Tuning a nanobody against pantothenate kinase

The starting design is a 114-residue nanobody that rests its CDR1 and CDR2 loops, along with part of its framework, against pantothenate kinase from Donghicola mangrovi. All structures and binding effects here are computed, not measured.

Target sequence: MSQVASSIGGLYAFDLGNSRFAFGLCTHEDLSGGPNAIRQFVRLFDKITPKPLATIDSILALPVLNSVLMPLDDMPEARLIARVPVPAHFAAAPRFRMGGGGLGPYWLVEGIGIEAEFVEGPVTEAEVAATPDIVDYGIAEIRQLYEFRLTPQRLFELNARLDALDQMMDAL

Starting nanobody: QVQLVETGGGLVQPGGSLRLSCTASGFYYRITHETWYRQAPGKQRELVAVILAGKGRTNYTDSVRGRFTISRDNTKNMVYLQMNSLKPEDTAVYYCNVNSSDSWGQGTQVTVSS

Co-folded model of the target and the binder:
Amino acid sequence: MSQVASSIGGLYAFDLGNSRFAFGLCTHEDLSGGPNAIRQFVRLFDKITPKPLATIDSILALPVLNSVLMPLDDMPEARLIARVPVPAHFAAAPRFRMGGGGLGPYWLVEGIGIEAEFVEGPVTEAEVAATPDIVDYGIAEIRQLYEFRLTPQRLFELNARLDALDQMMDAL
Amino acid sequence: QVQLVETGGGLVQPGGSLRLSCTASGFYYRITHETWYRQAPGKQRELVAVILAGKGRTNYTDSVRGRFTISRDNTKNMVYLQMNSLKPEDTAVYYCNVNSSDSWGQGTQVTVSS
Repeated sequence: MSQVASSIGGLYAFDLGNSRFAFGLCTHEDLSGGPNAIRQFVRLFDKITPKPLATIDSILALPVLNSVLMPLDDMPEARLIARVPVPAHFAAAPRFRMGGGGLGPYWLVEGIGIEAEFVEGPVTEAEVAATPDIVDYGIAEIRQLYEFRLTPQRLFELNARLDALDQMMDAL
Repeated sequence: QVQLVETGGGLVQPGGSLRLSCTASGFYYRITHETWYRQAPGKQRELVAVILAGKGRTNYTDSVRGRFTISRDNTKNMVYLQMNSLKPEDTAVYYCNVNSSDSWGQGTQVTVSS
């Protein structure tokens, strides 16, 4: 059985449409769904450029806007532009929030794929809000992240406001 | 796209038990977790129990911990919620969900009446 080449360390340019491009670094992979269902954990950098070109060092120096799971192998809008060693500050097992937006309780999960475990002990709402969610993102969701500059915190707050609005509409 | 069917609800006395089942059909290419939610009249839908793929780790909201058990039968592609020591406060429509998706079934009514 052949082994699929890893996406870890891949630096990607994402076509956001209308001559807008963003960059992301794949730091982890979830292989639990098999070779046809790989999901990549990608650090999306907080910058939009008019071309899918930039120096590697300039990209890696940017702050992260958000980090999300995505199916890179199924995304024609994503183009590999370089492969780099994963910076040490991204190497630790990622954490994900589960729950949120009024659907809670909230939990944190540490690790990816079959190695994922619940974080033991109490978690605060602030920790949860600062943590990326466990949901898969396609290109449409990625475009929204950049359009509204949605950090994990801002996305958490937005979802909480939308849930509150839905509750008001249901009460009418 | 995923179709979800919840079954096993019913009317039960306080202290009784029910076992809910969830069948997911359609395309669910990669399962990372399954959840049970519930919604009582006039309340928002709340998360009740979760099971992670892989090692099958579980977690529960505090109000059901020790009384409810989520489990998965991989051979039947079924998810269950065993509900013991039921209380009137557990009265709700119960829904299952896969991967925290926007796809919802019709749910199954659980009524605990004294």

Numbering is sequential along each chain, not an antibody scheme. The binder's L47, V50, L52 and N59 cover a hydrophobic patch around target W107 and F118, while CDR1 meets a charged cluster of target D30, R39 and D136. Each mutant is built on the running best and compared with it.

The first mutant combines L52V and T58I. Binder L52 nestles against target M98, V109, A116 and F118, while T58 only grazes F118. Predicted affinity is far lower. No reliable pose emerges, so contacts cannot explain the loss, though valine may be too short for the patch.

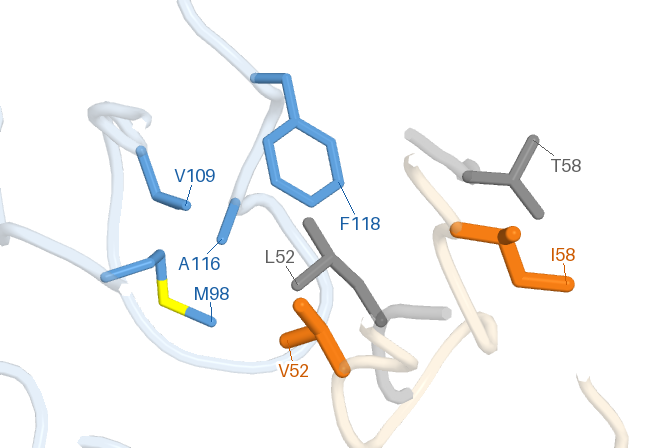
L52V and T58I near target M98, V109 and F118, with old side chains gray, new ones orange and target residues blue. Dashes in these pictures mark polar contacts in a single prediction; the description keeps to bonds found in a majority of the models.

Next come T32R and D102K. Binder T32 brushes target D30, and D102, in CDR3, has no lasting partner. Predicted affinity is far higher, and both mutations enter the running best. R32 forms salt bridges with target D30 and D136 and leans on I134, while K102 reaches target N159. Bridging the carboxylates plausibly outweighs repulsion from target R39, but either mutation could be contributing.

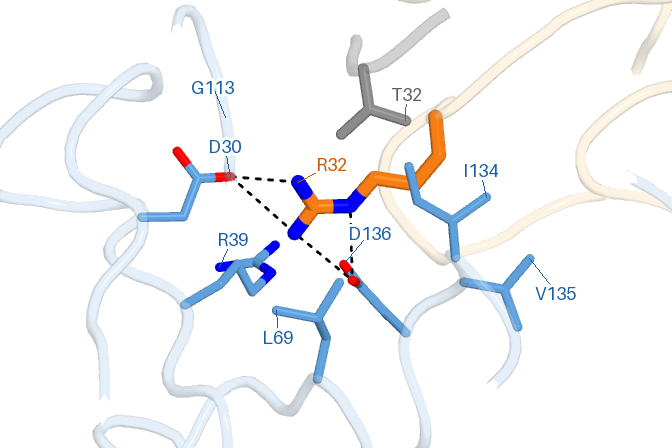
T32R among target D30, R39, I134 and D136.

Y29L and R32Y replace that arginine and a tyrosine lying against target D136, G138 and E141. Predicted affinity drops, and the pose shifts. L29 makes no stable contact, and Y32 rests on target R39 without the salt bridges. Either loss could loosen CDR1.

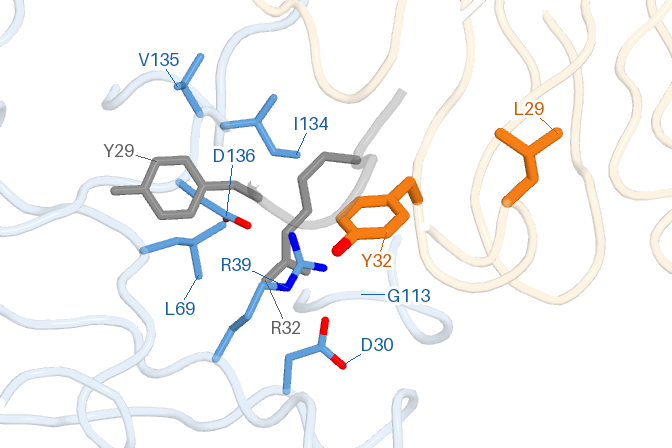
R32Y and Y29L, with target D30, R39 and D136.

Y29E alone replaces the same tyrosine, which hydrogen-bonds to target E141 and the G138 backbone. This mutant has lower predicted affinity. E29 pairs with target R39 but also sits near D136, so repulsion between the acids may outweigh the new salt bridge.

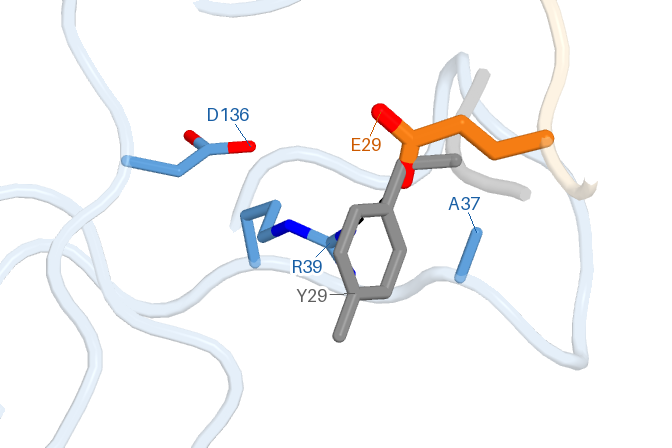
Y29E near target A37, R39 and D136, with the old binder overlaid on the new pose.

H33W enlarges a CDR1 residue that touches target M98 and I134. Predicted affinity is lower. Tryptophan keeps both partners, but binder Y29 loses its hold on target G138 and E141, suggesting that the bulky ring displaces the loop.

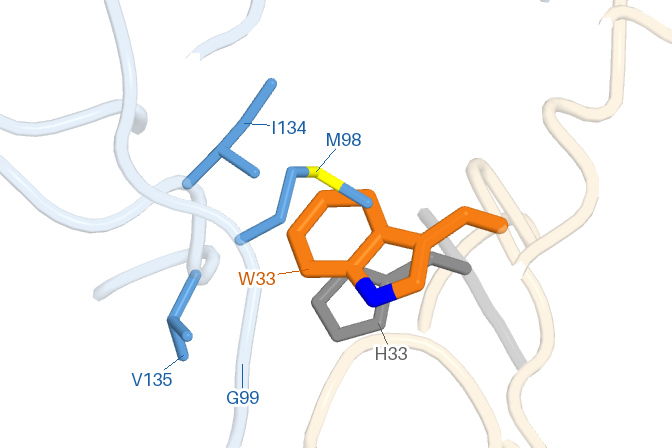
H33W beside target M98, G99 and I134.

H33Y puts a different ring in place of the histidine against target M98 and I134. Predicted affinity rises, making this the running best. Tyrosine preserves the packing and adds a hydrogen bond to the backbone of target G99, a likely source of the gain.

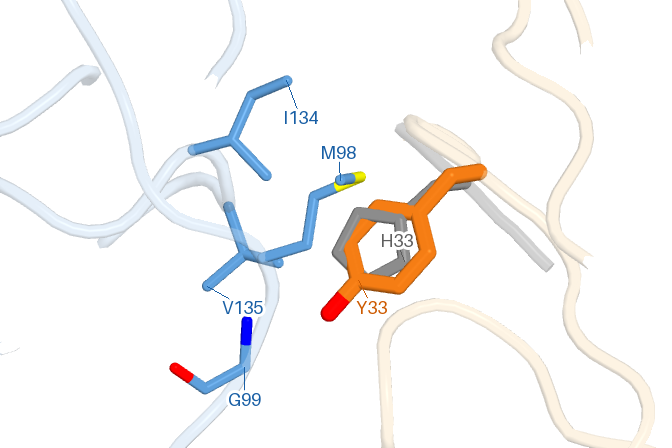
H33Y beside target M98, G99 and I134.

T58M and N99W alter a threonine skimming target F118 and a CDR3 asparagine resting on target V135. The result is much lower predicted affinity. M58 remains peripheral, W99 only brushes target D136, and binder R30 loses its hydrogen bond to the target A37 backbone. Tryptophan may fit poorly here, although its effect is not isolated.

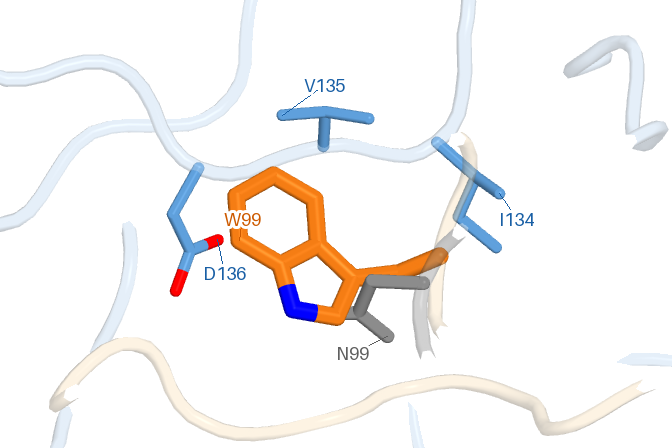
N99W near target I134, V135 and D136.

R32N removes the arginine that bridges target D30 and D136. Predicted affinity falls. Asparagine hydrogen-bonds to target D136 and the I134 backbone, and binder R30 takes over a salt bridge to D136. The small, neutral amide probably cannot span this site as arginine does.

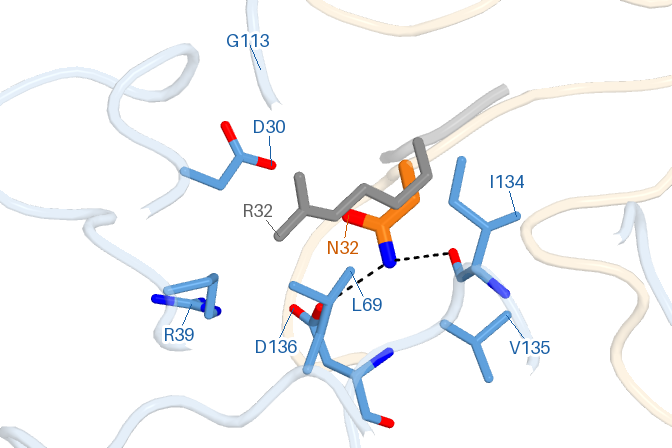
R32N among target D30, I134 and D136.

Y33W and N59T change the tyrosine bonded to target G99 and an asparagine lying on target W107 and F118. Together they lower predicted affinity sharply. W33 keeps its packing but lacks the hydrogen bond, and T59 touches F118 without reaching W107. Both losses may matter.

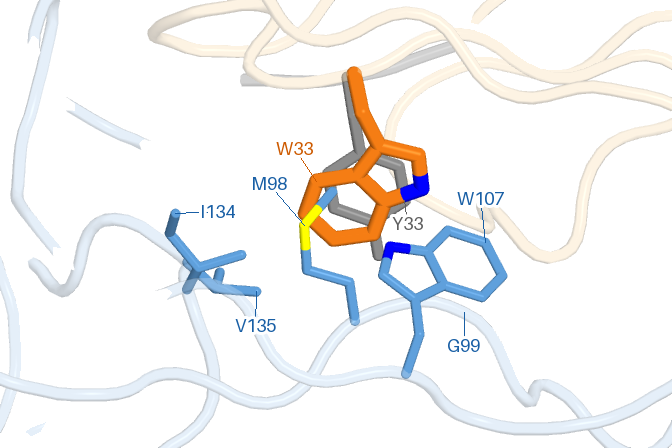
Y33W with target M98, G99, W107 and I134.

Y29L is now paired with L52I. The tyrosine contacts target D136, G138 and E141, and the leucine target V109 and F118. Predicted affinity is about the same, so the running best stands. L29 retains only D136, while I52 keeps its partners and adds target A116. Both swaps may be tolerated, or their effects may cancel.

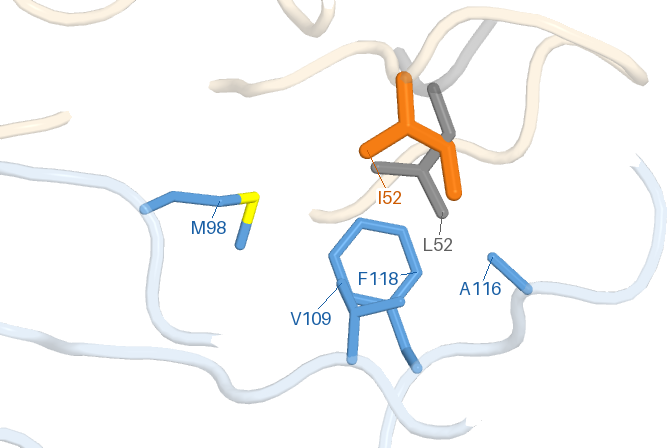
L52I among target M98, V109, A116 and F118.

R32E and K102P replace the arginine between target D30 and D136 and a lysine now just grazing target N159. Predicted affinity ends up far lower. E32 gains a salt bridge to target R39 but faces both aspartates, and P102 has no steady partner. Charge repulsion is a likely cause, and proline may also distort CDR3.

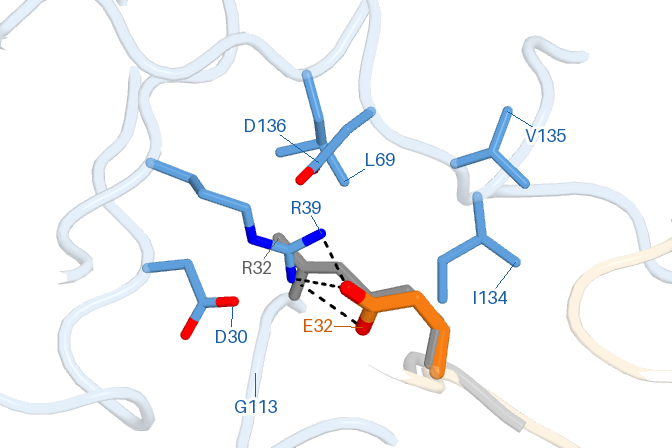
R32E among target D30, R39 and D136.

G54A and K55N change neighbors in CDR2. G54 lightly touches target I114, while K55 lies against it and pairs with target E117. Predicted affinity is higher, and both are carried forward. A54 meets target G113, and N55 hydrogen-bonds to the backbone of target I114 and A116. This close fit seems to repay the lost salt bridge, though the credit belongs to the pair.

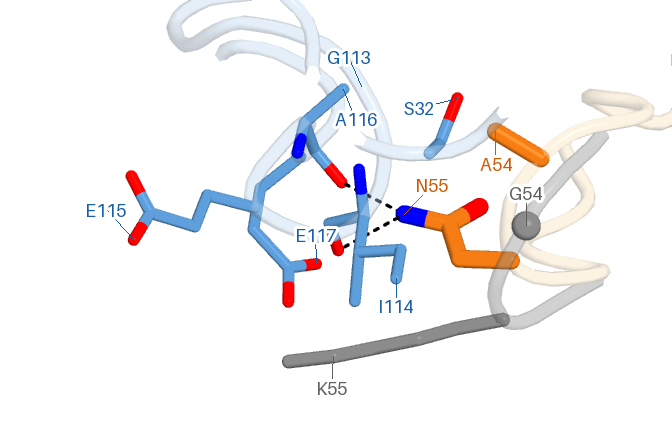
G54A and K55N along target G113, I114, A116 and E117.

N59L and N99Y replace two asparagines, the first on target W107 and F118, the second on target V135. The pair lowers predicted affinity. Both new side chains keep those partners, so local contacts offer little explanation. Farther away, binder Y37 loses target L103 and binder R45 loses bonds to target Q167 and D170, perhaps because the framework sits differently.

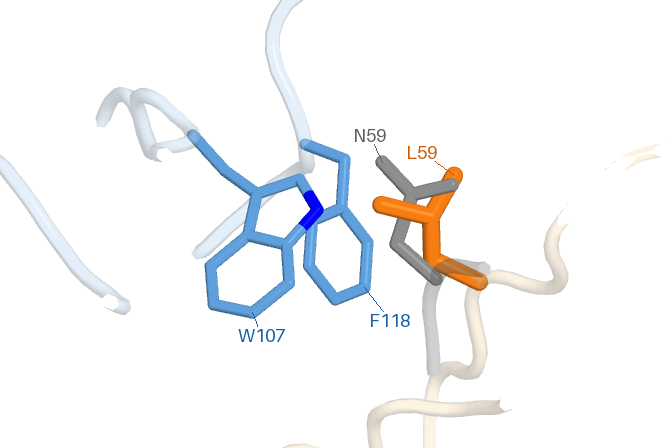
N59L against target W107 and F118.

Y29F and V50P alter the tyrosine bonded to target E141 and a valine on target W107 and F118. Predicted affinity is essentially unchanged, and neither is kept. F29 has no persistent contact, while P50 holds both aromatics and adds target M98. Extra packing may offset the missing hydrogen bond, or that bond may matter little.

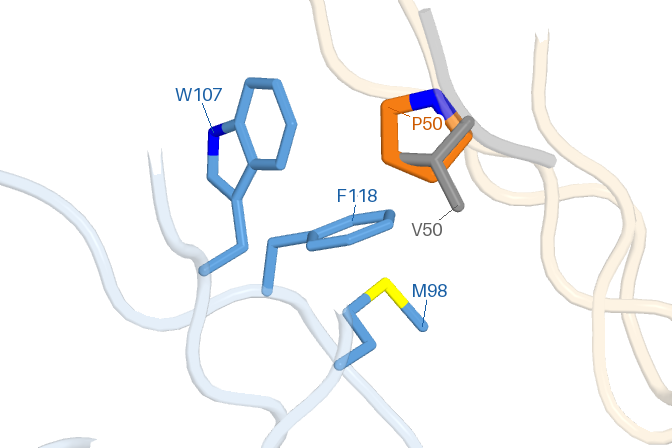
V50P beside target M98, W107 and F118.

R32H and V50A swap the arginine bridging target D30 and D136 and trim the valine on target W107 and F118. Predicted affinity stays about level, leaving the running best in place. H32 lies along target I134, V135 and D136 and hydrogen-bonds to the last, while A50 keeps both aromatic contacts. Histidine's packing and hydrogen bond may stand in for the salt bridges.

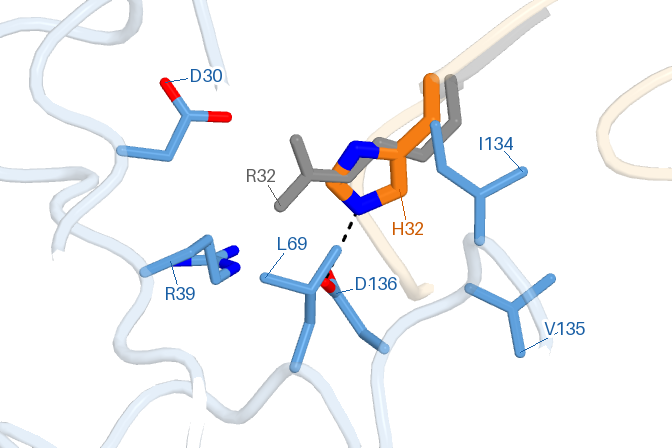
R32H near target I134, V135 and D136.

L52Q puts a polar amide where leucine touches target V109 and F118. Predicted affinity goes down. Q52 contacts target M98 and F118 and bonds to the A116 backbone but loses V109, and binder Y29 lets go of target E141. Although nearby binder residues gain hydrogen bonds too, burying an amide in this greasy patch probably costs more.

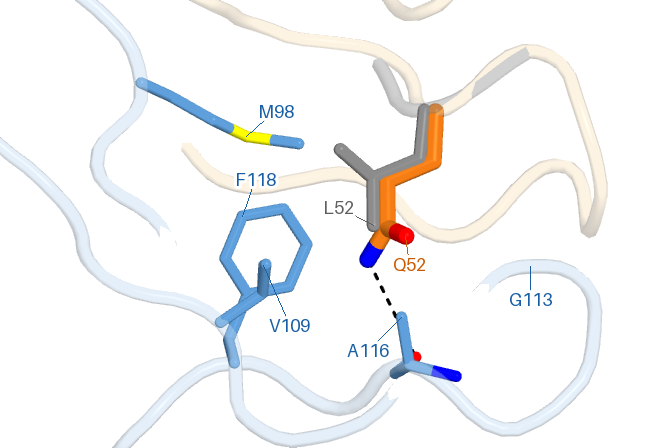
L52Q among target M98, V109, A116 and F118.

The overall best carries T32R, H33Y, G54A, K55N and D102K, with a confidently modelled interface and far higher predicted affinity than the start.

Final nanobody: QVQLVETGGGLVQPGGSLRLSCTASGFYYRIRYETWYRQAPGKQRELVAVILAANGRTNYTDSVRGRFTISRDNTKNMVYLQMNSLKPEDTAVYYCNVNSSKSWGQGTQVTVSS

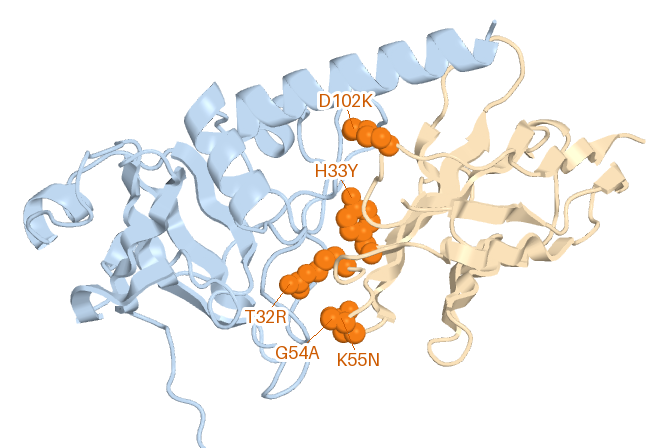
The final complex, with the target pale blue, the binder pale orange and side chains that differ from the start as orange spheres.

Against this target, the predictions favor a side chain at binder position 32 that both packs and bonds within the acidic site: arginine reaches target D30 and D136, and histidine holds level alongside V50A. Position 33 favors tyrosine, which covers target M98 and I134 while bonding to the G99 backbone. Position 52 suits a leucine-sized hydrophobic residue against target V109 and F118, with a compact nonpolar residue at 50 and asparagine at 59 over target W107. Alanine and asparagine together at 54 and 55 fit the target backbone from G113 to A116, and lysine at 102 ends up bonded to target N159 and D163.

The predictions disfavor glutamate at the otherwise fairly tolerant binder position 29, asparagine at 32, tryptophan at 33 and glutamine at 52. Evidence from paired mutations alone also cautions against an acid at 32, valine at 52 and large aromatics at 99.